Nanobody design against Carnobacterium UPF0145 protein SAMN05878443_0953

Target, SAMN05878443_0953: MIVTTTESIENFGISSYEGIVFGEVISGINLVKDNDAGLLNKIDERYQKYENILSDSRGVVLEEMKLKAAELGADAIVGVKMDYETLGSDNGMIIVTCSGTAVKVKTFM

Starting nanobody: EVQLVESGGGLVQAGGSLRLSCVASGIISSDALLAWYRQPPGNERDWVATIGYYRSRSADSVKGRFTVSRDNAKNTLYLQMNSLEPEDTATYYCWDWDRLIWGQGTLVTVSS

A model of the two together, with the target as the first chain:
Amino acid sequence: MIVTTTESIENFGISSYEGIVFGEVISGINLVKDNDAGLLNKIDERYQKYENILSDSRGVVLEEMKLKAAELGADAIVGVKMDYETLGSDNGMIIVTCSGTAVKVKTFM
Amino acid sequence: EVQLVESGGGLVQAGGSLRLSCVASGIISSDALLAWYRQPPGNERDWVATIGYYRSRSADSVKGRFTVSRDNAKNTLYLQMNSLEPEDTATYYCWDWDRLIWGQGTLVTVSS
């Protein structure tokens, strides 16, 4: 399944519009407060944990969007947009959302 | 190059269970979308279920009765079918959304 941020797919025409599809996930990013003495010694591991949460969150929302598009009988998603927001009074959560237009495509050939 | 081979189909009485398998001849990426479809006799191919790395979705007609799963170490997709009804009679196909390939199908016949 082709998934793109562009409104069109090179060498393909849109044959039908199946609907708007979404993906969203809320993940905890409350980093355990390390003891002050330990924080600096583990900063690379802490960044890696943040990057993993973000990477997994993107994977989940993109997959959910593709699952919904497949259910609609689409073979591509165009105009994909990702959004990231912090939530909660202490910004201890992240919401990752995406949206796109599920379409059927055909080659110009 | 990669081929999908379904198995586990057969004749079963209504209310029975079957487990279908779809084995790939090569490595399937763990994040690949894999699906089950079915084609009832004389009808078009219908979506049954799709599974990704994180989640799965199923058609309303099979929810609570069918469970899709995968074993990435074995390059195998499964469909556990419980509480089978005569309307479930079809040839069942696996589909790889990334490679755009179909399996050859396995026939399931549910007798009343």

All structures and all effects on binding were computed rather than measured.

1. Logged L33D: binder predicted to be far looser than the reference, here the starting design. In CDR1, the binder's L33 had rested against target K66 and L67, and with aspartate no reliable pose emerged. A short, charged side chain probably suited neither the leucine nor the hydrocarbon stem of the lysine.

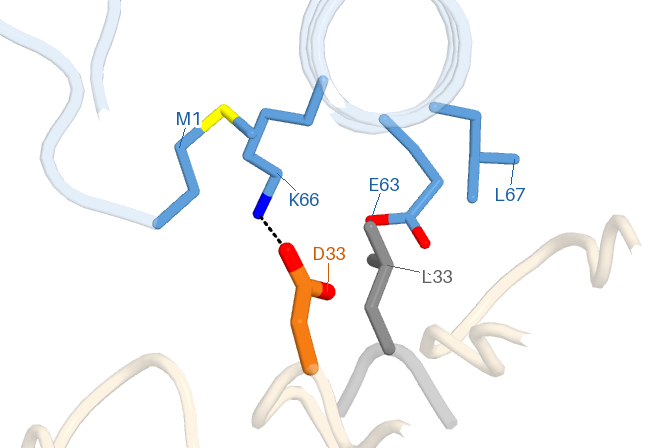
L33D near target M1, E63, K66 and L67, with the old side chain gray, the new one orange and target residues blue. Throughout, dashed lines are the polar contacts of just the one model drawn; the description keeps to bonds found in a majority of the models.

2. Model output for L100Y: improved binding to the target. In CDR3, L100 had made no lasting contact. Tyrosine packed against target M1 and I2 and hydrogen-bonded to the backbone of I2 and D75, so its ring and hydroxyl both appeared useful. Binder R55 also gained contact with target L67. This variant became the reference.

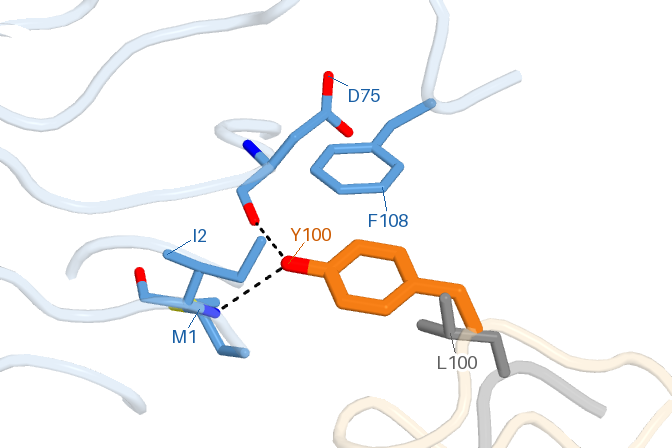
L100Y near target M1, I2, D75 and F108.

3. Evaluated Y54T. This binder was predicted to bind more weakly than the reference. In CDR2, Y54 had covered G59, V60 and E63 on a target helix. Threonine kept the backbone hydrogen bond to E63 and added another through its side chain, but lost the packing, while binder R55 lost target L67. The extra bond apparently did not compensate.

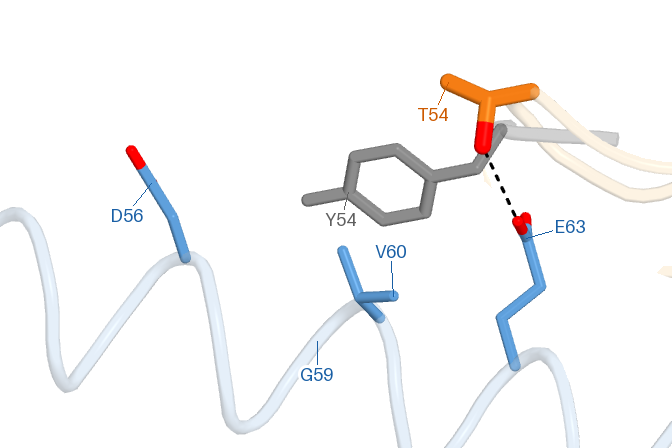
Y54T near target D56, G59, V60 and E63.

4. Logged T50P: binder expected to be much looser than the reference. Both residues at this CDR2 position touched target L67, so the contacts did not explain the drop. Proline, which lacks a backbone NH, may have disturbed the strand leading into the loop.

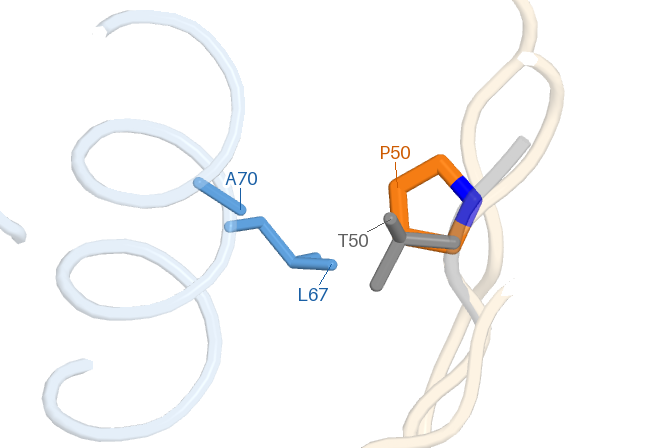
T50P beside target L67 and A70.

5. Model output for D31G: essentially unaltered binding. In CDR1, D31 had only grazed target K66, and glycine made no persistent contact. The acid seemed to contribute little despite the nearby positive charge. The reference kept D31.

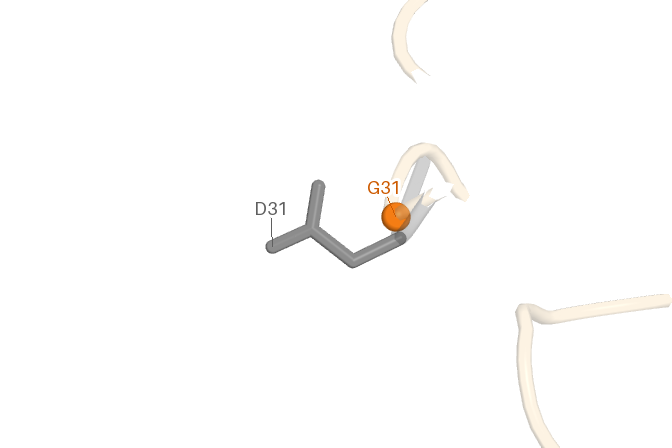
D31G, with no target residue close enough to draw.

6. Evaluated G52W+R57K. Predicted binding was far weaker than for the reference. In CDR2, G52 had brushed target E63 and L67, while R57 had lain against L67 and formed a salt bridge with E71, close to the like-charged K68. The variant could not be placed with confidence. Tryptophan may have crowded the helix, but the two mutations' effects were not separated.

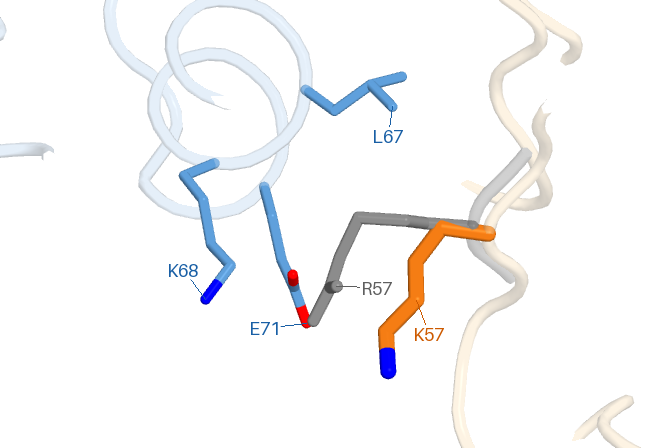
R57K near target L67, K68 and E71, with the variant laid onto the earlier pose.

7. Logged T50Y+G52R: binder predicted to be far looser than the reference. Binder T50 had contacted target L67, with G52 just reaching E63 and L67. With two large side chains in their place, no dependable pose was found. Either or both may have held CDR2 away from the helix.

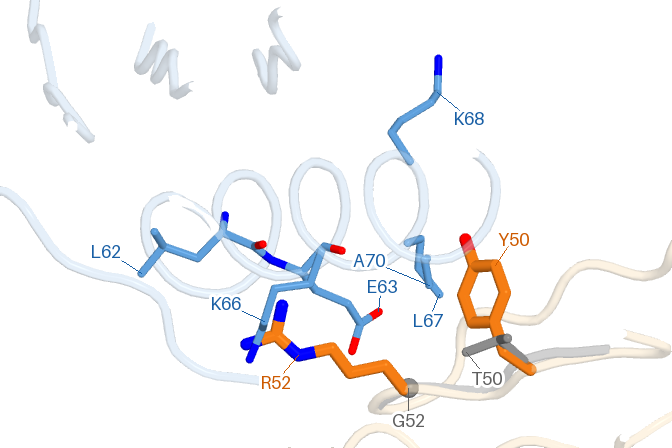
T50Y+G52R laid onto the earlier pose, near target L62, E63, K66, L67, K68 and A70.

8. Model output for R55G: improved binding to the target. This CDR2 position kept its backbone hydrogen bond to target E63 but gave up a salt bridge with E64 and packing against L67. Those losses did not account for a gain. Glycine possibly let the loop adopt its bound shape with less strain. The new reference carried R55G+L100Y.

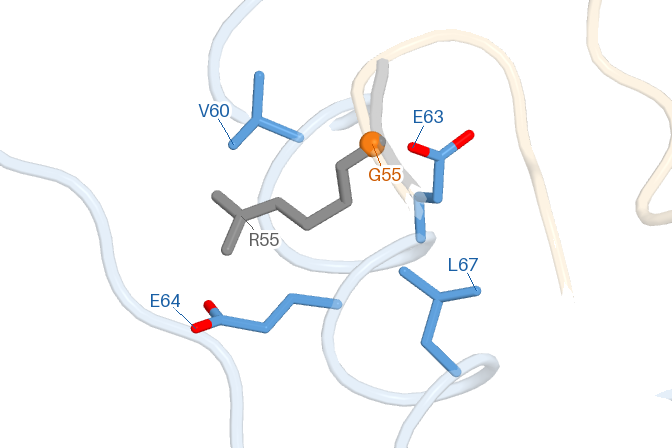
R55G near target V60, E63, E64 and L67.

9. Evaluated T50I. This binder was expected to bind more weakly than the reference. Isoleucine met target L67 as threonine had, but binder Y100 lost its packing against target I2. The larger side chain may have shifted the binder, outweighing any benefit of a more hydrophobic partner for the leucine.

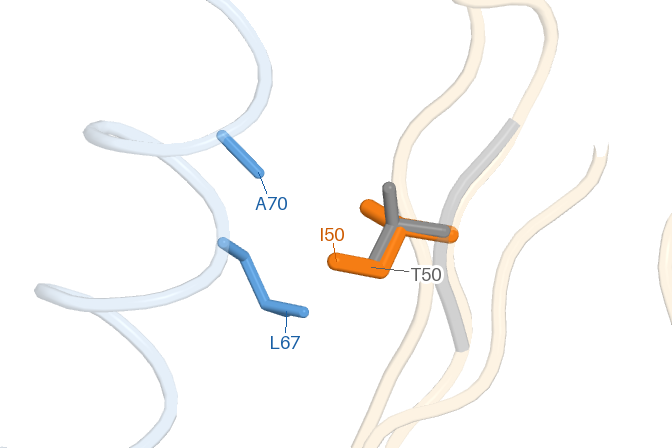
T50I beside target L67 and A70.

10. Logged G52N: binder computed to be much looser than the reference. Glycine had made only glancing contact with target E63 and L67, yet asparagine alone left no trustworthy pose. This suggested that the position had little room for a side chain, or needed glycine's backbone freedom.

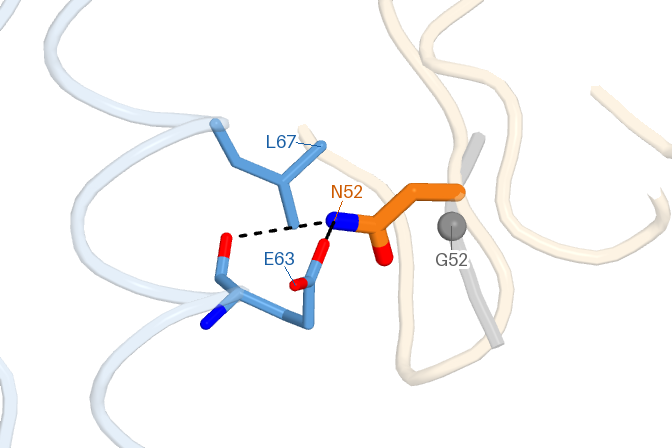
G52N beside target E63 and L67.

11. Model output for G52A: severely impaired binding. Alanine packed against target E63 and L67, which glycine had hardly reached. The added contact did not make a better fit: even a methyl group probably interfered with how closely CDR2 could settle on the helix.

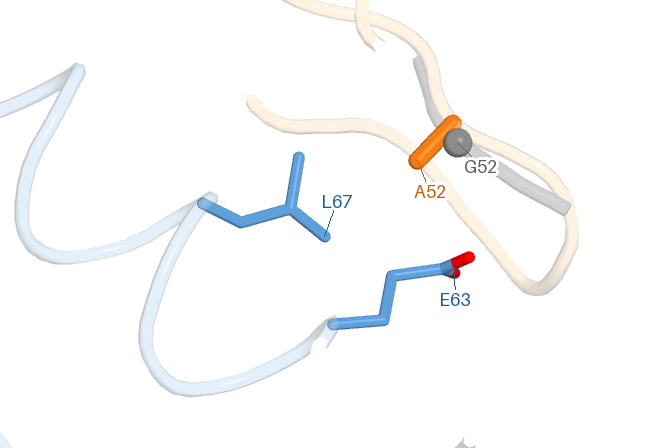
G52A beside target E63 and L67.

12. Evaluated Y100F. Modelled binding was weaker than for the reference. Removing the hydroxyl eliminated the hydrogen bonds to the backbone of target I2 and D75. The ring, previously seated on M1 and I2, now only skimmed M1 and D75. The hydroxyl appeared to anchor it.

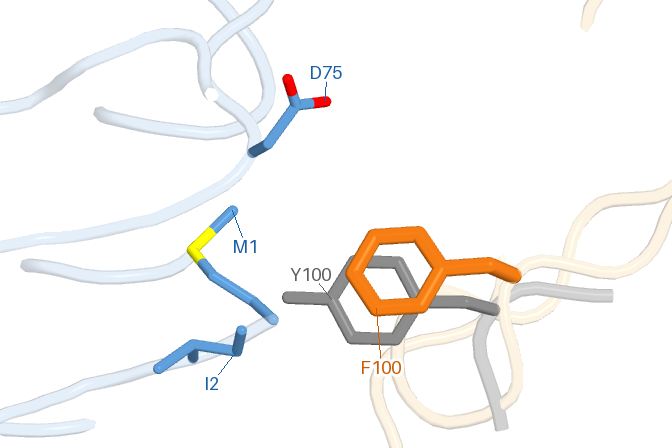
Y100F near target M1, I2 and D75.

13. Logged Y54R: binder predicted to be far looser than the reference. Arginine retained contact with target V60 and the backbone hydrogen bond to E63, but no longer packed against G59 or E63. Binder T50 gained target A70. In this background, the flexible side chain seemed to cover the helix less well than the ring had.

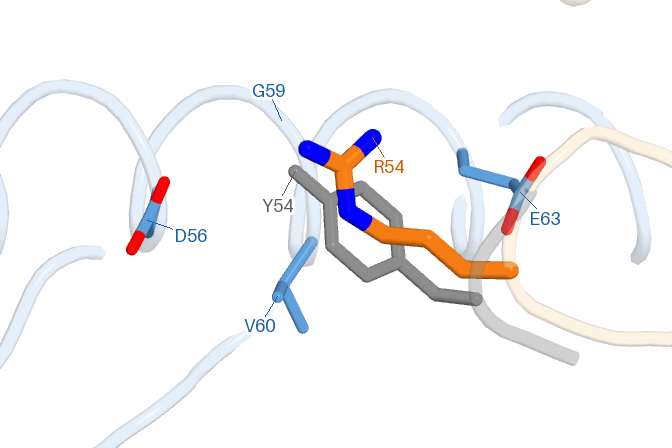
Y54R near target D56, G59, V60 and E63.

14. Model output for T50R+D98H: greatly impaired binding. Binder T50 had sat against target L67, and D98 in CDR3 had lightly touched target M1. The variant gave no convincing pose. A long, charged residue plausibly fitted poorly beside L67, although the histidine could also have contributed.

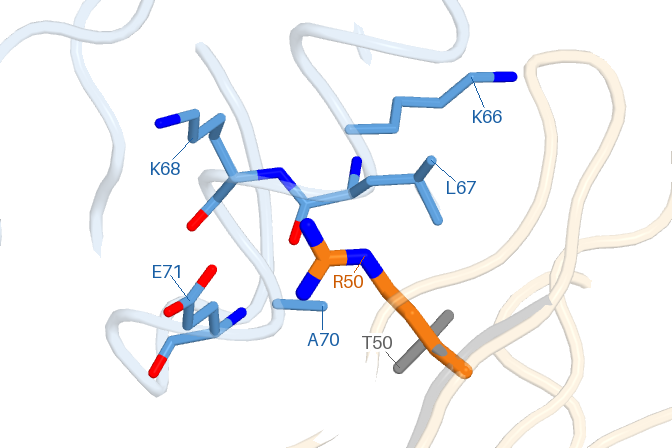
T50R laid onto the earlier pose, near target K66, L67, K68, A70 and E71.

15. Evaluated G52V+S56P. This binder was predicted to bind far more weakly than the reference. Both CDR2 residues had grazed target L67, and G52 also E63. No reliable placement remained. The result matched the other replacements of G52, but proline might also have distorted the loop.

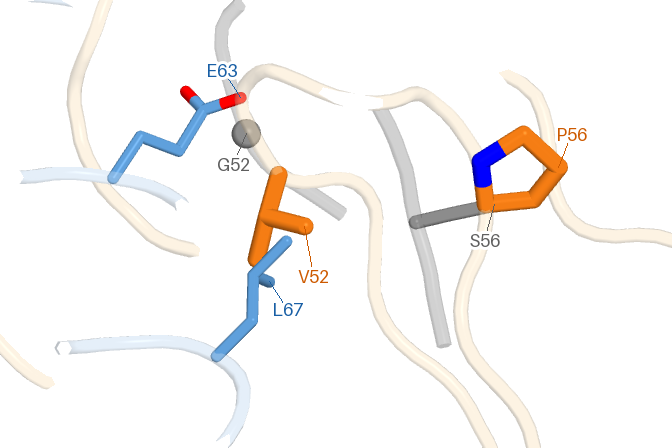
G52V+S56P laid onto the earlier pose, near target E63 and L67.

16. Logged Y54R+W97F: binder predicted to be tighter than the reference. R54 now matched tyrosine's packing against target G59, V60 and E63 and kept the backbone hydrogen bond. In CDR3, F97 preserved tryptophan's backbone pairing with target M1 and its contacts with M1, A70 and D75. Binder T50 gained target A70, while Y100 lost M1. Since Y54R alone had fared badly in step 13, W97F made the difference in that background, perhaps because a smaller ring let the binder reseat. W97F was not tried alone. Both mutations entered the reference.

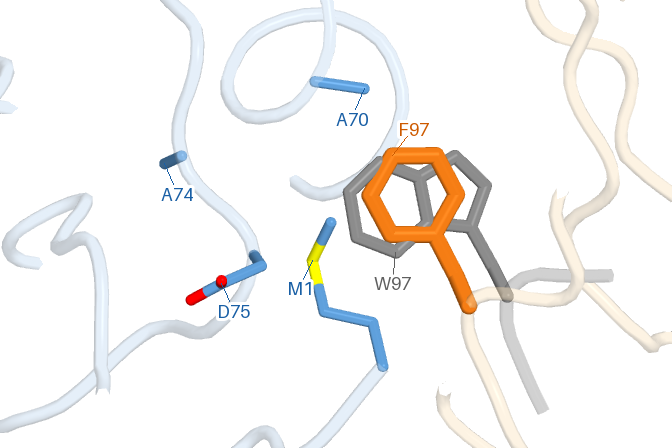
W97F near target M1, A70, A74 and D75.

17. Model output for Y100F on the updated reference: impaired binding. Tyrosine had packed against target I2 and D75 and hydrogen-bonded to their backbone. Phenylalanine lay against target D75 and V105 without those bonds. As in step 12, the ring alone seemed insufficient.

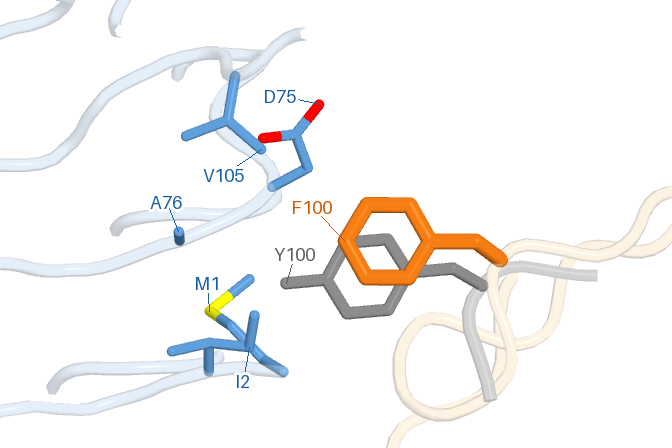
Y100F near target M1, I2, D75, A76 and V105.

18. Evaluated L33A. Computed binding was far weaker than for the reference. Binder L33 had spanned target M1, K66 and L67, and alanine yielded no credible pose. Together with step 1, this suggested that the site needed leucine's hydrophobic bulk, beyond simply an absence of charge.

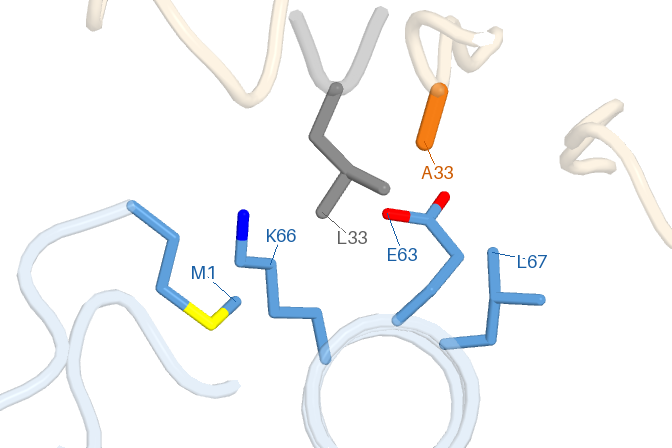
L33A near target M1, E63, K66 and L67.

The best design came from step 16 and carried Y54R+R55G+W97F+L100Y. It was predicted to bind far better than the start, with moderate confidence in the modelled interface.

Final nanobody: EVQLVESGGGLVQAGGSLRLSCVASGIISSDALLAWYRQPPGNERDWVATIGYRGSRSADSVKGRFTVSRDNAKNTLYLQMNSLEPEDTATYYCWDFDRYIWGQGTLVTVSS

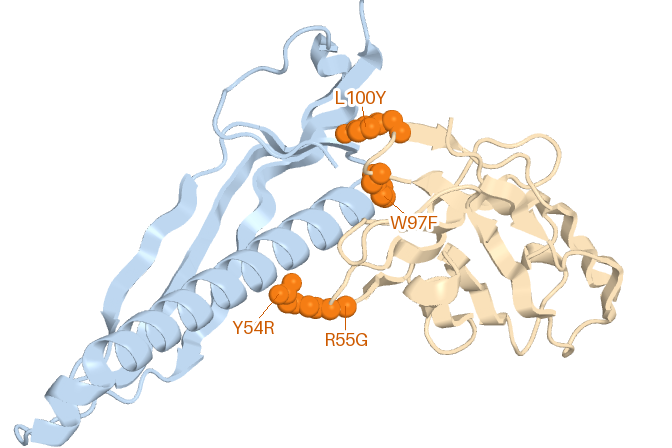
The final complex, with the target pale blue, the binder pale orange and side chains that differ from the start as orange spheres.

The predictions favored a binder that held both the target's helix from G59 to E71 and the patch around its N-terminus and D75. At that patch, they favored tyrosine at binder position 100, with its hydroxyl bonded to the target backbone. Beside it, an aromatic residue at 97 packed against target M1, A70 and D75, and both F97 and D98 hydrogen-bonded to the backbone of M1.

Along the helix, they favored hydrophobic L33 and compact T50 around target L67, and glycine at binder positions 52 and 55, with the backbone of 53 to 55 bonded to target E63. Position 54 did best with a side chain large enough to cover target G59, V60 and E63: tyrosine, or arginine when paired with F97. Target E71 met framework W47 and formed a salt bridge with binder R57, though neither was tested alone. The predictions argued against any of the side chains tried at 52, proline or larger residues at 50, shortening 33 or 54, and removing the hydroxyl at 100.